The target was a DUF4258 domain-containing protein from Turneriella parva, possibly a single domain of it: MDEKRFEFSGHAIRRMFEREISVNDVKQAVKANEVIAAYPDDKPLPSRLLFHRGKTGVTHVIAAFDAEHNSEIIISVYRPDPLLWDETLRQRK

The starting binder was a nanobody (VHH): QVQLQESGGGLVQPGGSLRLSCAASGSISHFHEVGWYRQPPGKQREWVATIDRPGETDYADSVKGRFAISRDNAKNTVYLQMNDLKPEDTAVYYCNARTMFSDSWGQGTQVTVSS

The predicted pose of the binder on its target:
Amino acid sequence: MDEKRFEFSGHAIRRMFEREISVNDVKQAVKANEVIAAYPDDKPLPSRLLFHRGKTGVTHVIAAFDAEHNSEIIISVYRPDPLLWDETLRQRK
Amino acid sequence: QVQLQESGGGLVQPGGSLRLSCAASGSISHFHEVGWYRQPPGKQREWVATIDRPGETDYADSVKGRFAISRDNAKNTVYLQMNDLKPEDTAVYYCNARTMFSDSWGQGTQVTVSS
Repeated sequence: MDEKRFEFSGHAIRRMFEREISVNDVKQAVKANEVIAAYPDDKPLPSRLLFHRGKTGVTHVIAAFDAEHNSEIIISVYRPDPLLWDETLRQRK
Repeated sequence: QVQLQESGGGLVQPGGSLRLSCAASGSISHFHEVGWYRQPPGKQREWVATIDRPGETDYADSVKGRFAISRDNAKNTVYLQMNDLKPEDTAVYYCNARTMFSDSWGQGTQVTVSS
């Protein structure tokens, strides 16, 4: 767990910069592993949508775990838009 | 992989609108991200807009407030509504569907904005 690797897509890095989401926010989301949607049929690896409420707000993270390399591939990171998500920020409207 | 085909381009006057469509030969629901890129004459391809798996959208600063991306998973189609078009929006527009490690690209559709 403490030595798990994180691989960020260029898109994820751009969103983190634009939305002021830190690497720590993403690492905490993965550590907490609160899955609010699962995408088991995703290729090449299954992925999942994670919810995390931190000090700076709620973060959603789409991640895939690569067991062969013991790494989390961070596909997307964003602040959920309350126009698109319900009041819990866990369910899509 | 999935094949993508854009349509809806054309010639339009400044201030006008166009709606681009990108039809996929298969399901787009499995892609983590689908979006639009454009290549202006004599320049490199640049990002325009994306919509991700949960439906979150993102836009280049140059098109924010004027362009809107959407998708219809049942029809395997992605749309780009382009409003208040300007001459600098002239480009070949490409549809893109992305997985973790690979992309699929369309052939492109020409948009020309001139008076």

The site on the target comprised strand residues such as Y39, L49, I62, I73, I75, S76 and Y78, bordered by helical H11, R15, E18 and R19 and by loops carrying D42, P44, L45, W85 and R92. Numbering is sequential along each chain, not by an antibody scheme. Every structure and binding effect described here was computed, not measured. Each mutant was built on and compared with the best design so far, called the reference.

The first mutant carried D52Y in CDR2, and predicted affinity rose sharply. The starting nanobody had no reliable modelled pose, whereas now the tyrosine hydrogen-bonded to target R15 and lay against S76 and Y78. A broad ring probably covered this surface as a short carboxylate could not. This mutant became the reference.

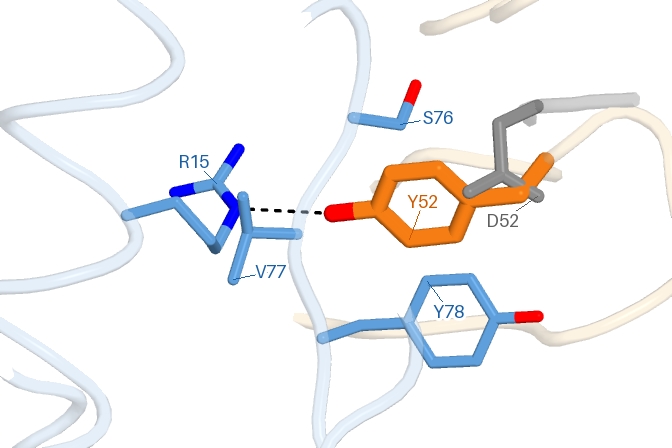
D52Y near target R15, S76 and Y78, with the old side chain gray, the new one orange and target residues blue. Only one of the repeated predictions is pictured each time, with dashes for its possible hydrogen bonds; the discussion ignores those that don't recur across predictions.

Combining T50D, P54V, R98L and F101Y made the modelled interaction much weaker. Binder D50 formed salt bridges with target R15 and R19, but V54 lacked the proline's contact with target I62, and binder Y52 slipped off target S76. L98 reached target I75, while Y101 kept the phenylalanine's partners. No single edit could be blamed, and the set was discarded.

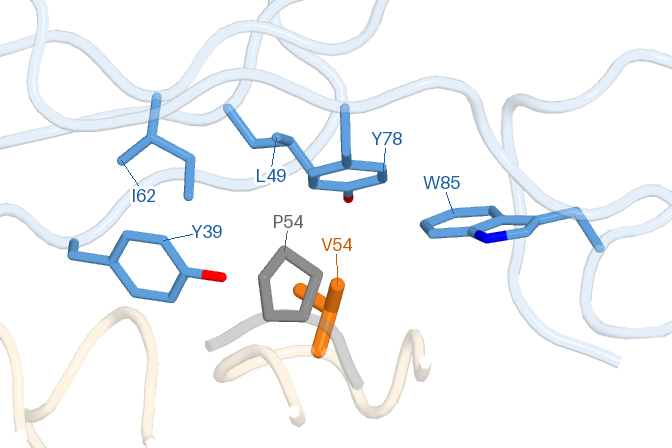
P54V among target L49, I62 and W85.

R53G, G55D, R98E and F101L together were predicted to destabilize the complex greatly. Glycine gave up the arginine's packing on target Y39 and its salt bridge to D42, and L101 lost hold of target P44 and I73. Binder E98 paired with target R14, but the pose shifted, obscuring individual effects. The reference stood.

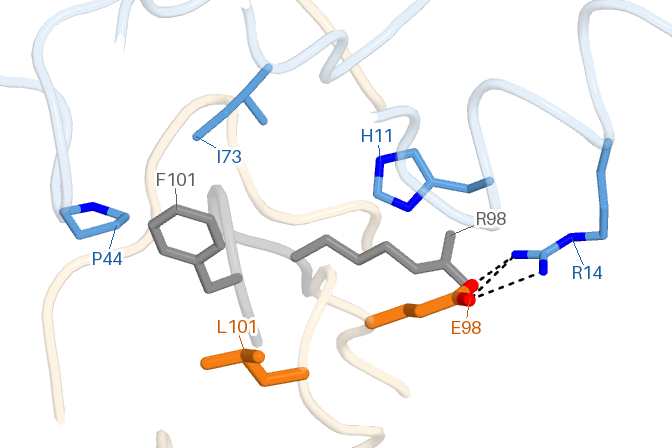
R98E and F101L with target H11, R14, P44 and I73.

With R98L alone, in CDR3, predicted affinity rose. Arginine had packed only against target H11; leucine also reached I75, and binder E33 and D103 made new contacts with H11. A compact nonpolar side chain apparently suited this partly hydrophobic spot better than a long cation. The edit was carried forward.

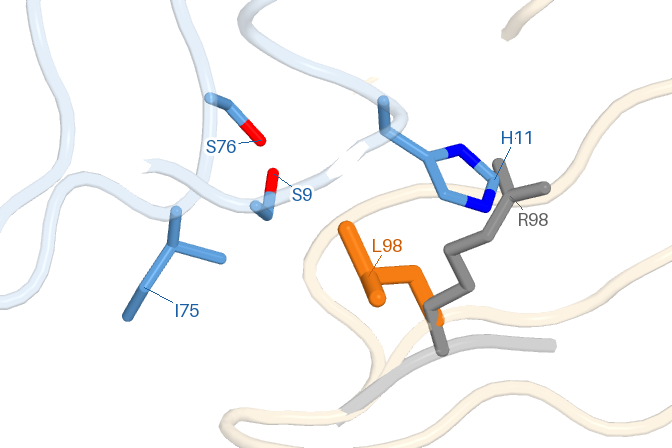
R98L beside target H11 and I75.

The next mutant, H32N, E56Q, M100F and F101L, strengthened the modelled interaction. Binder F100 exchanged the methionine's contact with target A64 for I73, keeping P44, L45 and I75. L101 left target P44 to lie on E7, S9 and I73. N32 lost the histidine's hydrogen bond to target D42, and Q56 kept the glutamate's contacts. Better CDR3 packing was a plausible cause, though no edit was isolated. All four entered the reference.

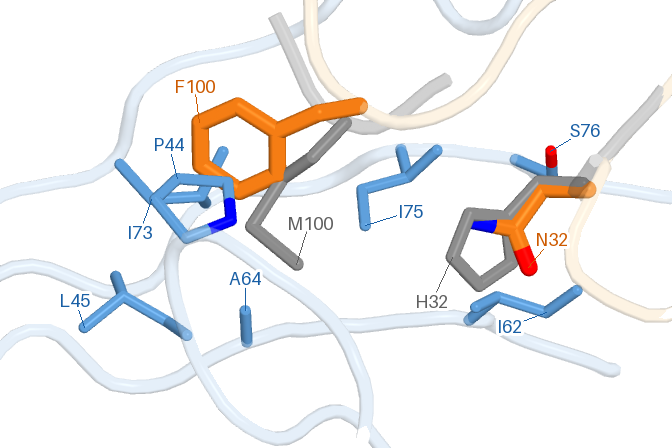
M100F and H32N with target P44, L45, I62, I73 and I75.

P54W in CDR2 caused a steep fall in predicted affinity. Proline had nestled against target L49 and W85; tryptophan kept L49 and spread over A37, A38, Y39 and I62, but left W85. Despite its wider reach, the indole may have been too bulky, or the loop may have needed proline's rigidity. The edit was rejected.

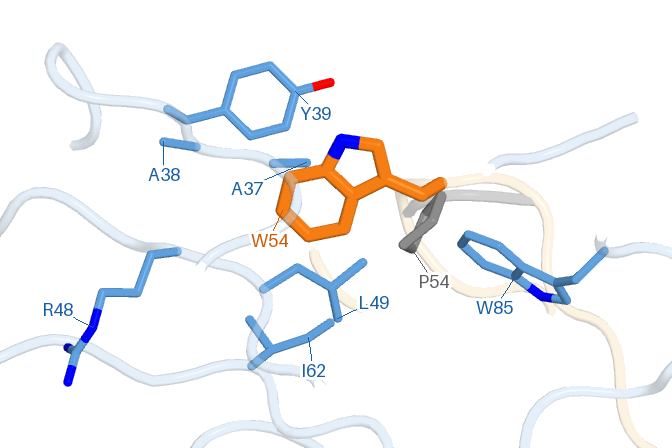
P54W against target A37, A38, Y39, L49, I62 and W85.

Y52Q also left the modelled interaction far weaker and was dropped. Glutamine still touched target Y78 but lost the hydrogen bond to R15 and the packing on S76. A new salt bridge from binder E33 to target R15 did not compensate, suggesting that a flexible polar chain was a poor substitute for the ring.

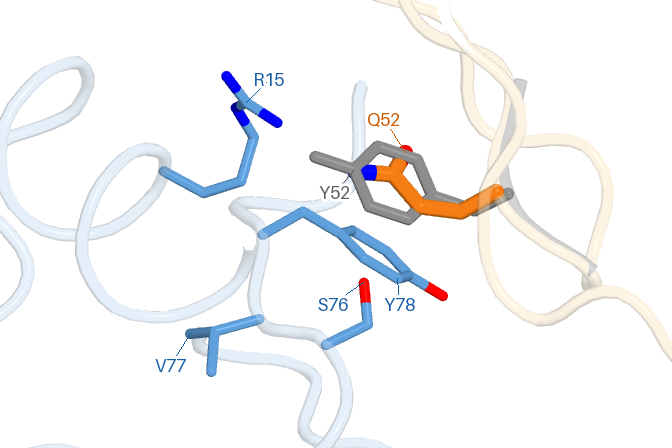
Y52Q near target R15, S76 and Y78.

After R53K in CDR2, predicted affinity was essentially unchanged. Lysine, like arginine, packed against target Y39 and formed a salt bridge with D42, so either long cation seemed to serve. The reference kept arginine.

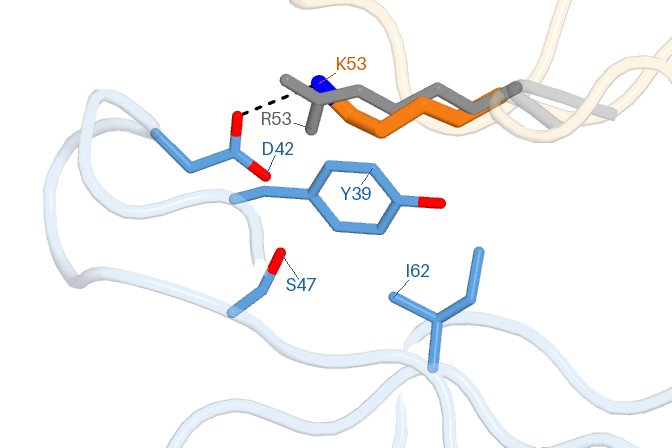
R53K beside target Y39 and D42.

A mutant bearing T50E, Y52L, Y59L and F100L was predicted to be a far less stable partner for the target, and was discarded. Binder E50 formed salt bridges with target R15 and R19, but L52 retained only target Y78, and L59 no longer made a backbone hydrogen bond to target R19. L100 kept the phenylalanine's contacts and added target A64. Losing the ring at binder position 52 was a likely contributor.

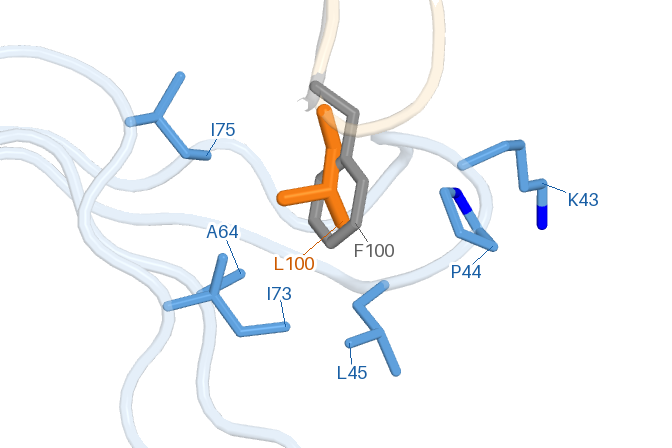
F100L among target P44, L45, A64, I73 and I75.

F31L, Y52F, S102R and D103G left the modelled interaction about as strong as before. Binder positions 31 and 102 made no lasting target contact with either residue, and G103 gave up the aspartate's hydrogen bond to target H11. F52 packed against target R15, S76 and Y78, hinting that the tyrosine hydroxyl was dispensable. None of these edits was kept.

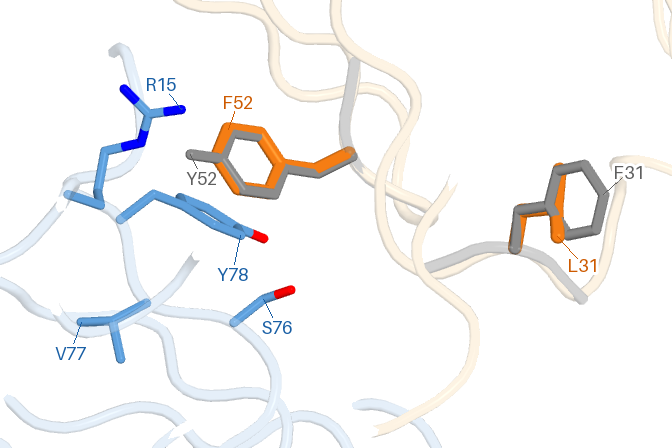
Y52F and F31L, with target R15, S76 and Y78.

T57L in CDR2 made no appreciable difference to predicted affinity. Leucine packed against target L84, which threonine had only grazed, but binder P54 lost its backbone hydrogen bond to target R92. Gain and loss may have cancelled, and threonine stayed.

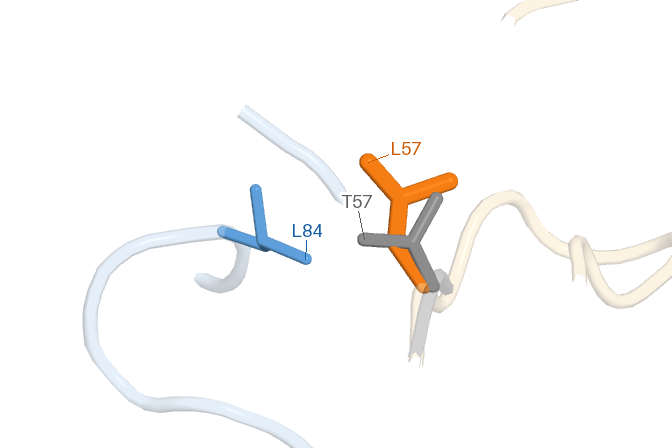
T57L next to target L84.

R53A was predicted to destabilize the complex severely. Alanine still touched target Y39 but could not pair with D42, and binder E33 lost its contacts with target H11. Since lysine had been tolerated, the missing positive charge and reach were the likely cause. The edit was rejected.

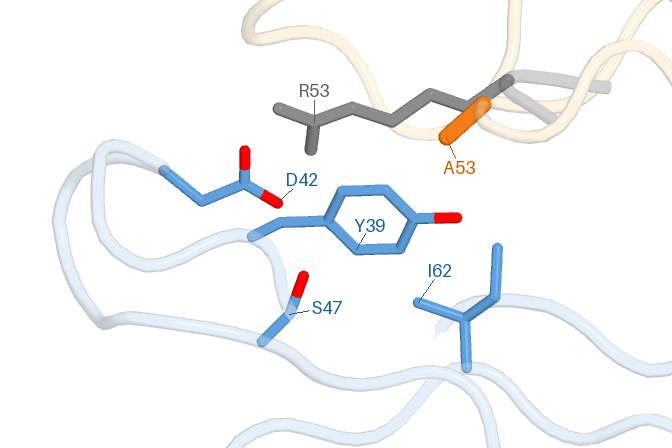
R53A near target Y39 and D42.

Predicted affinity held steady with N32D, T57L, F100L and S102R. Binder D32 lost target I62 and placed its negative charge near D42. L57 again met target L84, and R102 found no stable partner. L100 lost target L45 but kept P44, I73 and I75, suggesting that this patch did not strictly need an aromatic ring. The reference was retained.

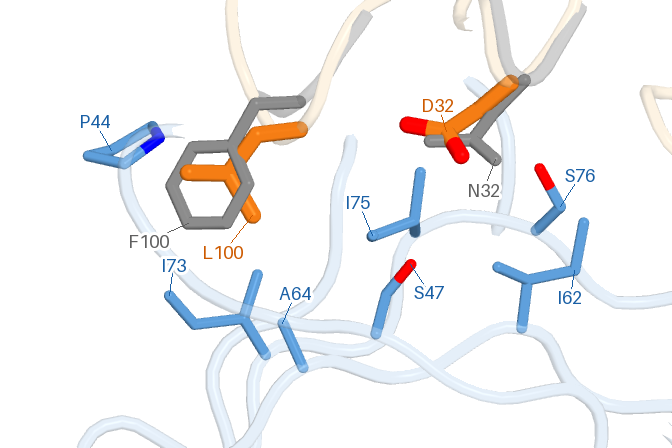
F100L and N32D with target P44, I62, I73 and I75.

With P54W, D58W, L98M and L101K, predicted affinity fell steeply. No reliable pose emerged, so new contacts could not explain the result. P54W had already been damaging alone; this mutant also removed the salt bridge from binder D58 to target R19 and put a charge where leucine had rested on target I73. It was discarded.

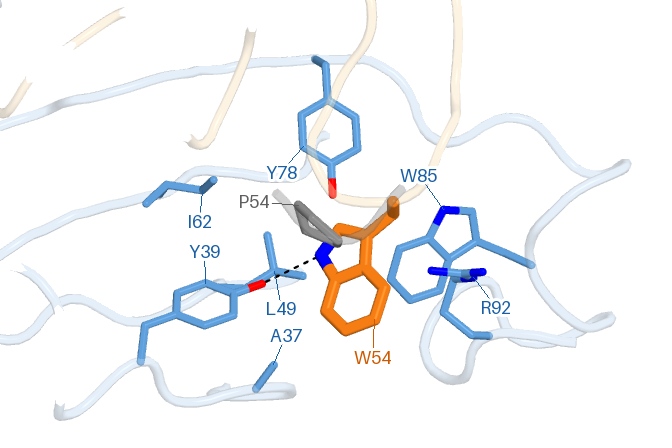
P54W with target Y39, L49, I62 and W85.

The modelled interaction became much weaker with T57G, Y59G, L98I and F100R. Binder I98 kept target H11 but lost I75, and R100 lost target L45 and I75. G57 made no lasting contact, though G59 preserved the backbone hydrogen bond to target R19. Poorer coverage of the hydrophobic patch and a looser CDR2 could both have contributed. The reference stood.

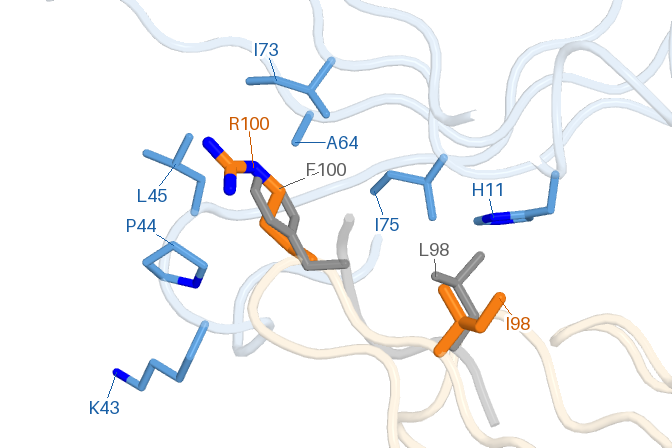
F100R and L98I with target H11, P44, L45, I73 and I75.

Y52A produced a large drop in predicted affinity and was not kept. Alanine touched target Y78 but reached neither R15 nor S76. Glutamine and leucine had lost the same contacts, which pointed again to the value of a ring spanning this surface.

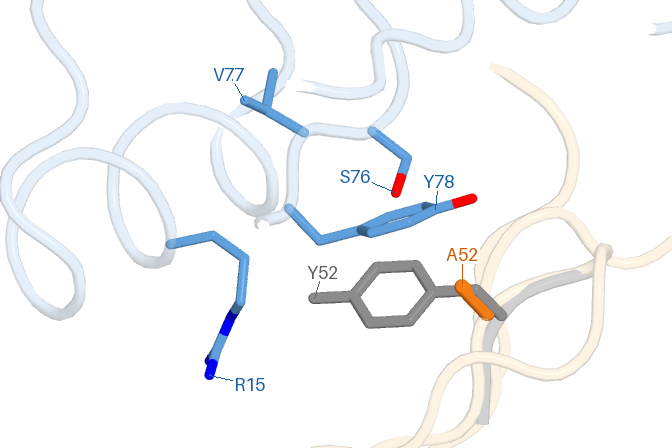
Y52A near target R15, S76 and Y78.

G55H in CDR2 was predicted to destabilize the complex. Glycine had only brushed target L84 and R92, whereas histidine hydrogen-bonded to the L84 backbone and packed against W85 and R92. However, binder Y52 lost target S76, and binder P54 lost its hydrogen bond to target R92. The added side chain may have displaced the loop, and glycine was retained.

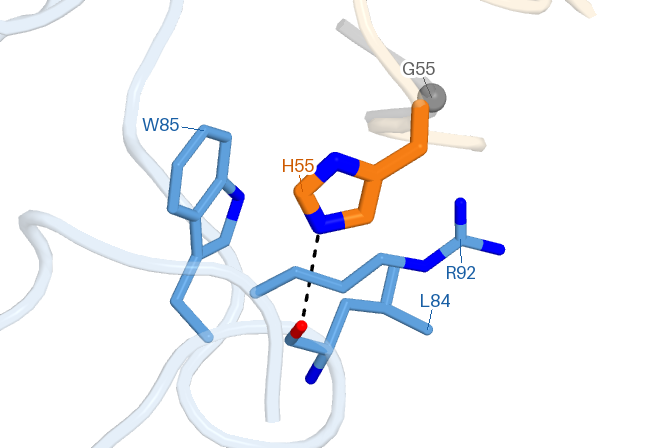
G55H beside target L84, W85 and R92.

Y52F on its own left predicted affinity about the same. Phenylalanine could not hydrogen-bond to target R15 but packed against it, while keeping S76 and Y78. The ring therefore appeared to matter more than the hydroxyl. Tyrosine remained in the reference.

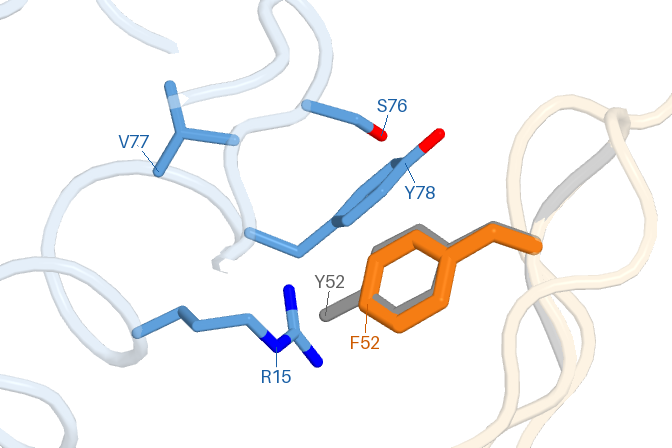
Y52F against target R15, S76 and Y78.

The best design overall was the fifth mutant, which differed from the start by H32N, D52Y, E56Q, R98L, M100F and F101L. It had a confidently modelled interface and far higher predicted affinity than the starting nanobody: QVQLQESGGGLVQPGGSLRLSCAASGSISHFNEVGWYRQPPGKQREWVATIYRPGQTDYADSVKGRFAISRDNAKNTVYLQMNDLKPEDTAVYYCNALTFLSDSWGQGTQVTVSS

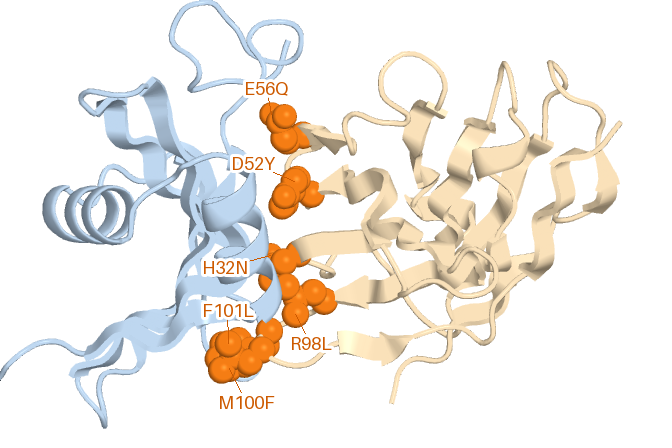
The final complex, with the target pale blue, the binder pale orange and side chains that differ from the start as orange spheres.

Against this target, the predictions favor a CDR2 with tyrosine or phenylalanine at position 52, spanning target R15, S76 and Y78, and arginine or lysine at 53, lying on target Y39 and pairing with D42. They favor keeping binder P54 against target L49 and W85, followed by glycine at 55. In CDR3 they favor leucine at 98, touching target H11 and I75. The best design also covered target P44, L45, I73 and I75 with binder F100 and L101, although those edits were never tested singly and leucine at 100 seemed tolerable. Around this core, binder E33, N96 and D103 hydrogen-bonded to target H11, binder Q56 to target D81 and W85, and binder D58 paired with target R19; their separate contributions were not established.

The predictions disfavor a nonaromatic residue at binder position 52, loss of the long cation at 53, and added bulk at 54 or 55. Acids at 50 and charges at 100 or 101 appeared only in combinations with much lower predicted affinity, so they are suspect rather than individually implicated. Extra contacts alone were not rewarded: the models favored side chains that fitted while leaving their neighbours' interactions largely intact.